# A nanobody against a PadR-like transcriptional regulator

The target is a PadR-like family transcriptional regulator from Natronobacterium texcoconense.

Target sequence: MNGGRKSMNTDSRVRTLALAILEALDRFGTLSGRVLHARVEETIPEIHPSEYAEALQRVRTLELVEEIDAGYAWLYSLTNTGVVVLEKHRSDNDLGLC

Starting nanobody, numbered sequentially like the target: QVQLQESGGGLVQPGGSLRLSCAASGLNFYYFVVSWYRQAPGKERELVATTSRGGGSTQYADSVKGRFTISRDNAKNTVSLQMNSLKPEDTAVYYCNLAIRVDGEELHYWGQGTQVTVSS

Here is the predicted structure of the unmutated complex.
Amino acid sequence: MNGGRKSMNTDSRVRTLALAILEALDRFGTLSGRVLHARVEETIPEIHPSEYAEALQRVRTLELVEEIDAGYAWLYSLTNTGVVVLEKHRSDNDLGLC
Amino acid sequence: QVQLQESGGGLVQPGGSLRLSCAASGLNFYYFVVSWYRQAPGKERELVATTSRGGGSTQYADSVKGRFTISRDNAKNTVSLQMNSLKPEDTAVYYCNLAIRVDGEELHYWGQGTQVTVSS
Repeated sequence: MNGGRKSMNTDSRVRTLALAILEALDRFGTLSGRVLHARVEETIPEIHPSEYAEALQRVRTLELVEEIDAGYAWLYSLTNTGVVVLEKHRSDNDLGLC
Repeated sequence: QVQLQESGGGLVQPGGSLRLSCAASGLNFYYFVVSWYRQAPGKERELVATTSRGGGSTQYADSVKGRFTISRDNAKNTVSLQMNSLKPEDTAVYYCNLAIRVDGEELHYWGQGTQVTVSS
């Protein structure tokens, strides 16, 4: 398998997807899994399924995003912590931080 | 299928207390905006109390402030309305409402209602 360049960039791509997930939820509110994925695709073409799954798991594990049982589907929403983290990222990005 | 069940209504004398509960099945209502509404005969349904998603804020109708308290029991998947210092004008059918905005659409779930009667 030709994973050399991909493995060197994998953490960066997962981080980019994680931020896009947070941005989508901040912009559009609570989303079903299918719609969340579609919104992220609007800003990041050629999503790799395994990297998207890792990004979603990362933001859930960090409690930046919560998974909601609405009966008919699982939904995703920013937590209060997720809002704060996203706002801090935006501020740090203005200072040239990652 | 999602179902809501109100309970705790009944007949009580002025100055008395009642505790209403709203229990949900088929969803975790922690993630919903929960509201209590009431409707007296011949009147429109009015908002009584609401709590935001996550429990960060509450709002009350002016007519019930200081007397009614909305609260949450996550272990039981229920939300309650403690009603103290009840007055005859509180007589109404009380309804539980759960609301969530998902995929750009607002979803609402309503209960069947429970009767509260305040009379001598």

All structures and binding outcomes here are predictions, untested by experiment.

## The end of CDR1

What does V to P at position 33, in CDR1, do?

Result: Predicted binding is much stronger, and this mutant becomes the baseline. Neither side chain holds a lasting contact with the target, but the nanobody shifts. Its Q1 and V2 gain backbone hydrogen bonds to target D69, and Q1 settles against target G71. Meanwhile, binder Y31 leaves target I68, and binder R53 loses its hydrogen bond to target S77. Proline restricts the backbone, so it may act by shaping the loop.

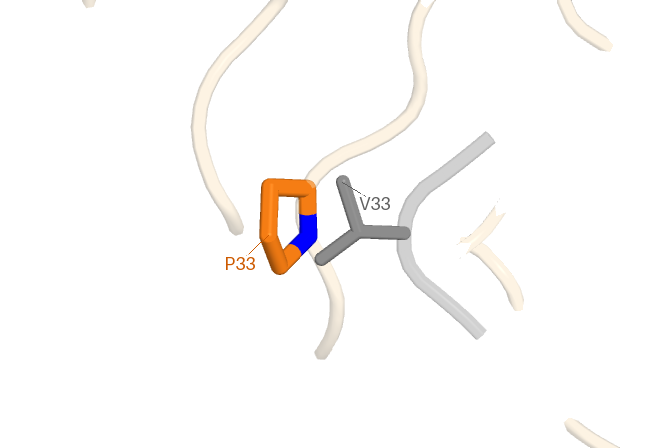
V to P at position 33, with the old side chain gray and the new one orange; target residues, blue in the close-ups, are too distant to appear here. In every panel, a dashed line is a polar contact in that particular model; some don't hold up in repeat predictions, and the text doesn't count them.

## The tip of CDR3

How does D to F at position 103 fare?

Result: It is predicted to be strongly deleterious. Binder D103 pairs backbones with target T30, hydrogen-bonds to both the backbone and side chain of target S32, and rests against target V35. With phenylalanine, the nanobody cannot be placed reliably. A bulky ring probably cannot stand in for a carboxylate that accepts hydrogen bonds.

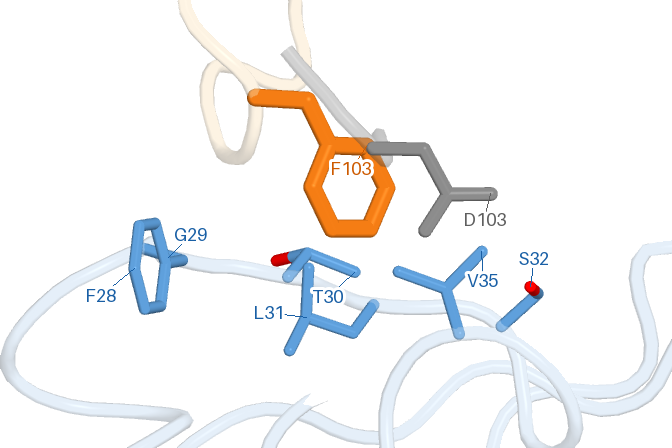
D to F at position 103, overlaid on the earlier pose beside target T30, S32 and V35.

What about V to H at position 102, next door?

Result: The mutant is predicted to bind far worse. Binder V102 makes a hydrophobic contact with target L75, while histidine leaves the binding arrangement uncertain. Its larger, polar ring may be a poor partner for leucine.

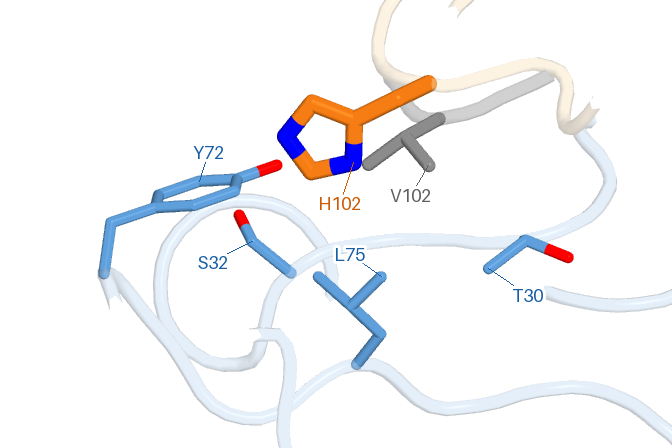
V to H at position 102, overlaid on the earlier pose near target T30, Y72 and L75.

## Side chains along both loops

What follows from Y to T at position 31, in CDR1?

Result: The replacement is predicted to be about neutral, so the baseline keeps tyrosine. Binder Y31 lies against target T79 and hydrogen-bonds to the backbone of target N80. Threonine bonds to target E66 instead, which may offset the lost contacts.

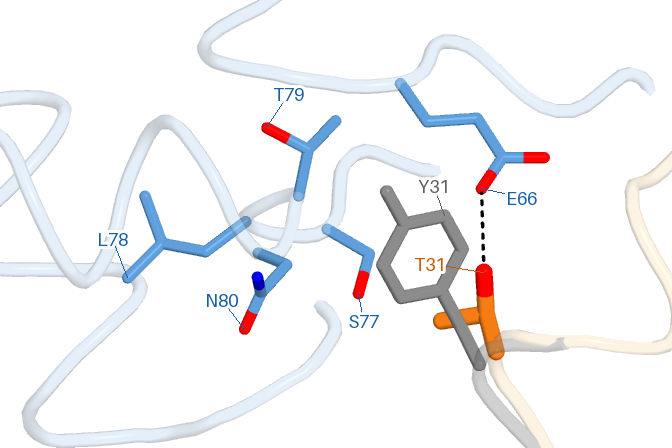
Y to T at position 31, with target E66, T79 and N80.

What happens with D to M at position 103?

Result: This is computed to be highly unfavorable, and no dependable pose emerges. Methionine is flexible, but presumably cannot reproduce the aspartate's polar contacts around target S32.

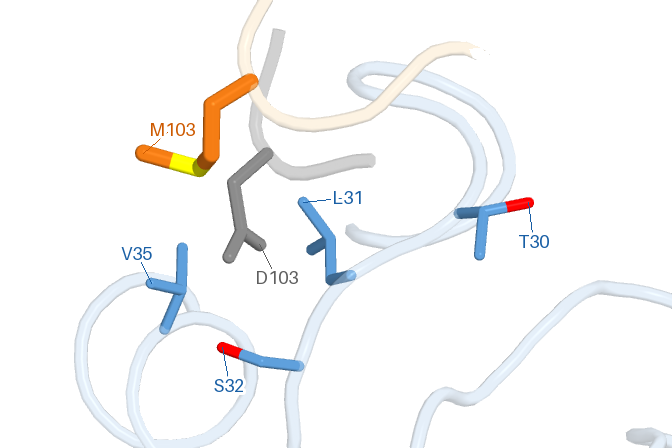
D to M at position 103, overlaid on the earlier pose beside target T30, S32 and V35.

How does CDR1 respond to F to T at position 32?

Result: Predicted binding is much weaker. Binder F32 leans on target I68, whereas threonine makes no persistent contact. It is probably too short to cover this hydrophobic strand residue.

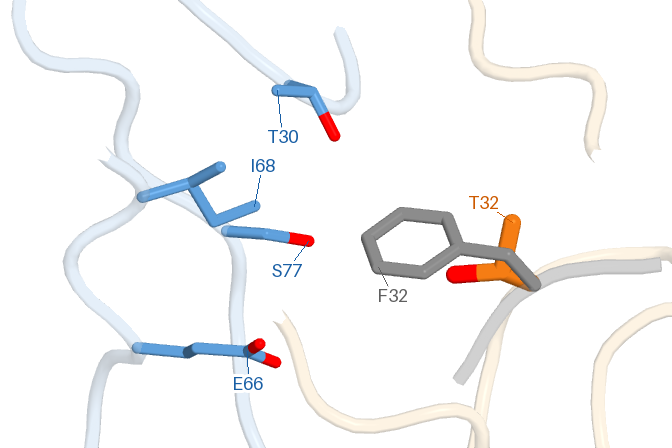
F to T at position 32, with target E66, I68 and S77.

And R to T at position 101, in CDR3?

Result: The mutant is predicted to bind better and is carried forward. Both residues only graze target T30, so local contacts do not explain the gain. Elsewhere, binder Y31 now also nestles against target N80, hinting at an indirect effect.

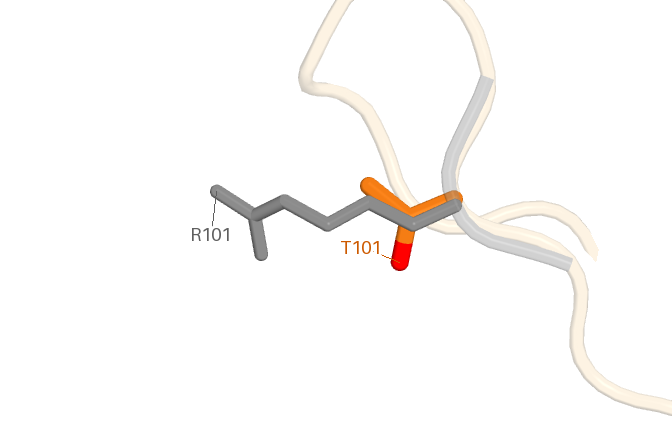
R to T at position 101, with no target residue near enough to draw.

## CDR1 and the flank of CDR3

What comes of pairing Y to L at position 31 with Y to Q at position 109, in CDR3?

Result: The pair is predicted to be very deleterious. Leucine touches target E66 and T79 but loses the tyrosine's contact and hydrogen bond with target N80. Glutamine gives up binder Y109's faint contact with target A70. The missing hydrogen bond is a plausible cause, though the two effects cannot be separated.

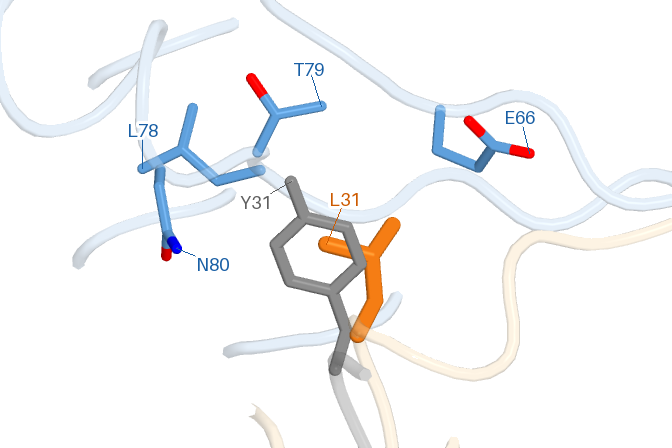
Y to L at position 31, with target E66, T79 and N80.

What about D to Y at position 103 together with Y to V at position 109?

Result: Predicted binding is far weaker, with no trustworthy placement on the target. The mutant replaces both the aspartate bonded to target S32 and the tyrosine brushing target A70. Earlier mutants make position 103 the likelier cause, but neither replacement is tested alone.

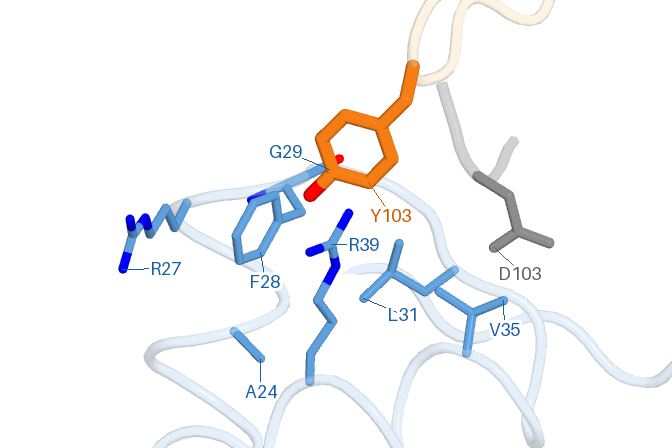
D to Y at position 103, overlaid on the earlier pose near target F28, L31 and V35.

What does Y to A at position 31 do by itself?

Result: It is computed to be strongly unfavorable. Alanine only skims target E66, abandoning target T79 and N80. Other contacts go too: binder Q1 with target G71, binder V2 with target D69, and binder Y30 with target N80. Since threonine is tolerated on an earlier baseline, a hydrogen-bonding side chain may matter more here than size.

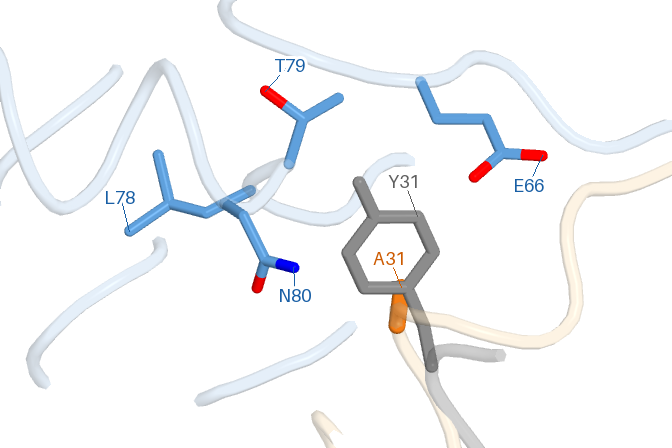
Y to A at position 31, with target E66, T79 and N80.

## Around the target's strands and S32

How does V to Y at position 102 turn out?

Result: The mutant is predicted to bind much worse, and its pose is unreliable. As with histidine, a ring may be too large for the spot valine occupies beside target L75.

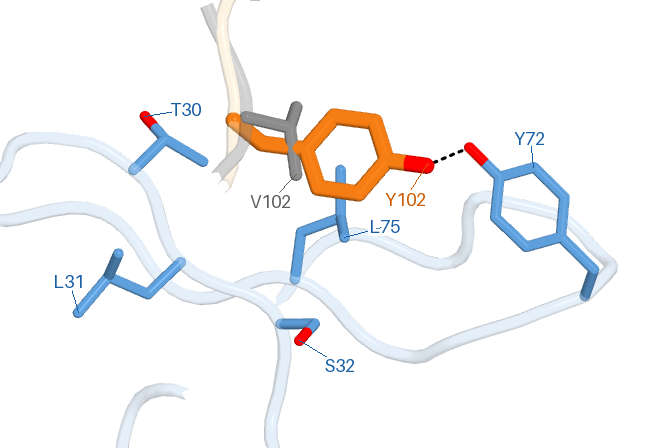
V to Y at position 102, with target T30, Y72 and L75.

What is the effect of L to W at position 27, in CDR1?

Result: Predicted binding is a great deal weaker. Binder L27 sits against target I68, but with tryptophan the complex is poorly defined. Both side chains are hydrophobic, so size or shape is the likely problem.

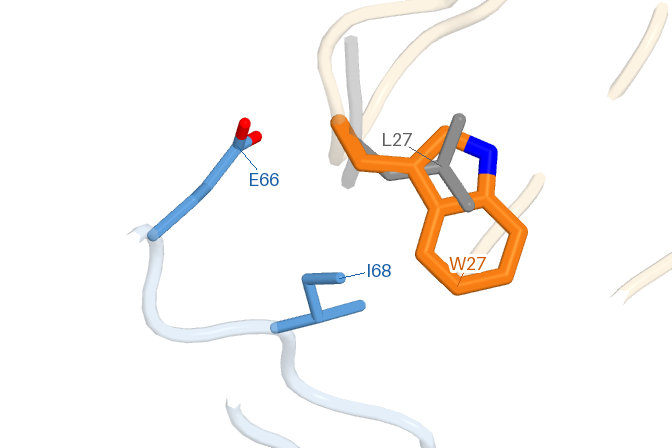
L to W at position 27, with target E66 and I68.

What about D to S at position 103?

Result: This is predicted to be severely deleterious, again without a credible pose. Serine is small and polar, so bulk alone cannot explain the losses at this position. The site around target S32 seems to favor aspartate's reach, charge or hydrogen-bond geometry.

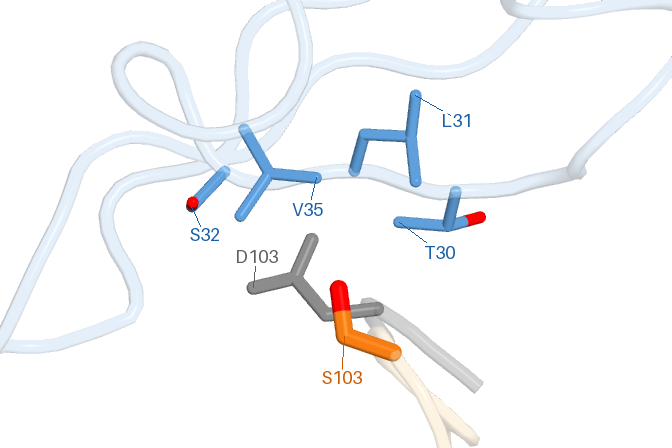
D to S at position 103, with target T30, S32 and V35.

## Combinations across the loops

What happens when N to T at position 28, in CDR1, joins A to V at position 99, in CDR3?

Result: The combination is predicted to be beneficial, and both replacements enter the baseline. Binder T28 keeps the backbone hydrogen bond to target E66 and adds one through its hydroxyl, a good partner for a carboxylate. Position 99 stays out of regular contact, and binder L107 comes away from target Y72. The new bond could explain the gain, but valine may also contribute by shaping CDR3.

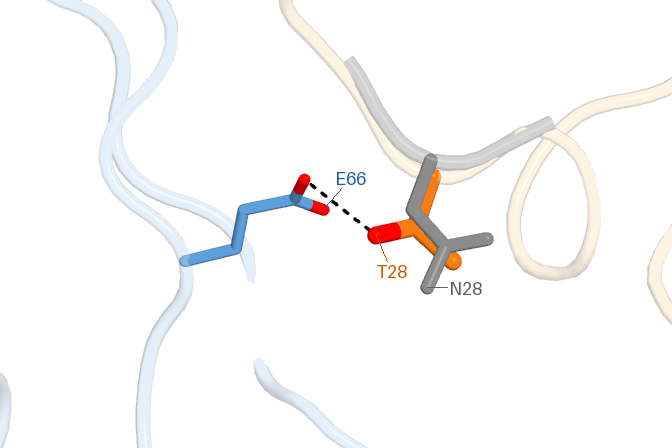
N to T at position 28, with target E66.

How do R to I at position 53, in CDR2, and Y to F at position 109 fare together?

Result: Predicted binding is weaker. Binder R53 lightly touches target L78 and N80, which isoleucine does not, while phenylalanine grazes target A70 just as tyrosine does. Binder L107 regains target Y72, but binder Y31 no longer lies against target N80. That loosening may matter, though it cannot be assigned to either replacement.

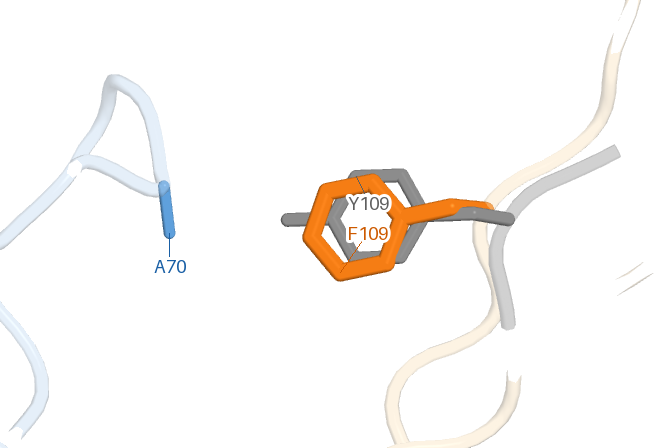
Y to F at position 109, with target A70.

What of Y to N at position 30, in CDR1, combined with V to Q at position 102?

Result: The pair is computed to be very unfavorable, leaving the pose in doubt. Binder Y30 hydrogen-bonds to target N80, which the shorter asparagine may not reach. Glutamine puts a polar group where valine meets target L75. Either could be responsible.

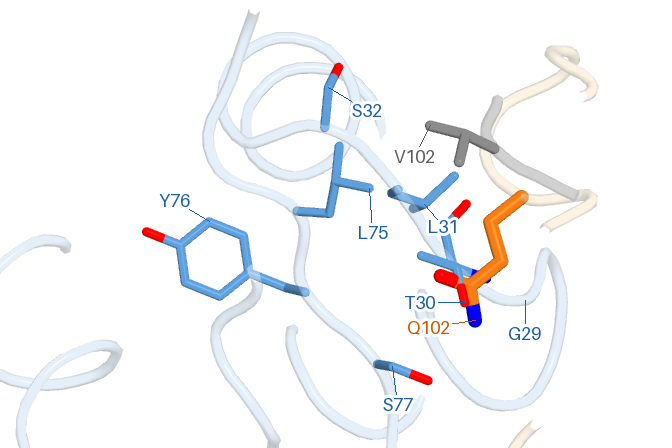
V to Q at position 102, overlaid on the earlier pose near target T30, L75 and S77.

## What this target wants

The best design carries V to P at position 33, R to T at position 101, N to T at position 28 and A to V at position 99. It is predicted to bind far better than the start, with moderate confidence in the modelled interface.

Its sequence: QVQLQESGGGLVQPGGSLRLSCAASGLTFYYFPVSWYRQAPGKERELVATTSRGGGSTQYADSVKGRFTISRDNAKNTVSLQMNSLKPEDTAVYYCNLVITVDGEELHYWGQGTQVTVSS

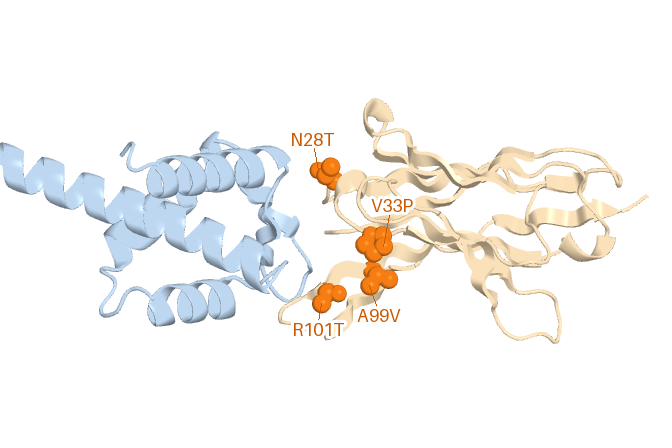
The final complex, with the target pale blue, the binder pale orange and the changed side chains as orange spheres.

In CDR3, the predictions favor aspartate at 103 for hydrogen bonding around target T30 and S32, and compact, hydrophobic valine at 102 against target L75. Every mutant altering either position loses a reliable pose. Binder I100 adds a contact with target T30.

In CDR1, they favor leucine at 27 and phenylalanine at 32 against target I68, surrounded by hydroxyl-bearing side chains: T28 for target E66, and Y30 and Y31 for target N80. Threonine looks like an acceptable alternative at 31. Binder P33 appears to work indirectly, favoring a pose that brings the nanobody's N-terminus against target D69 and G71, and T101 may also help indirectly.

The predictions argue against replacing D103, putting larger or polar side chains at 102, enlarging L27 to tryptophan, shrinking F32 to threonine, or leaving position 31 unable to form a side-chain hydrogen bond.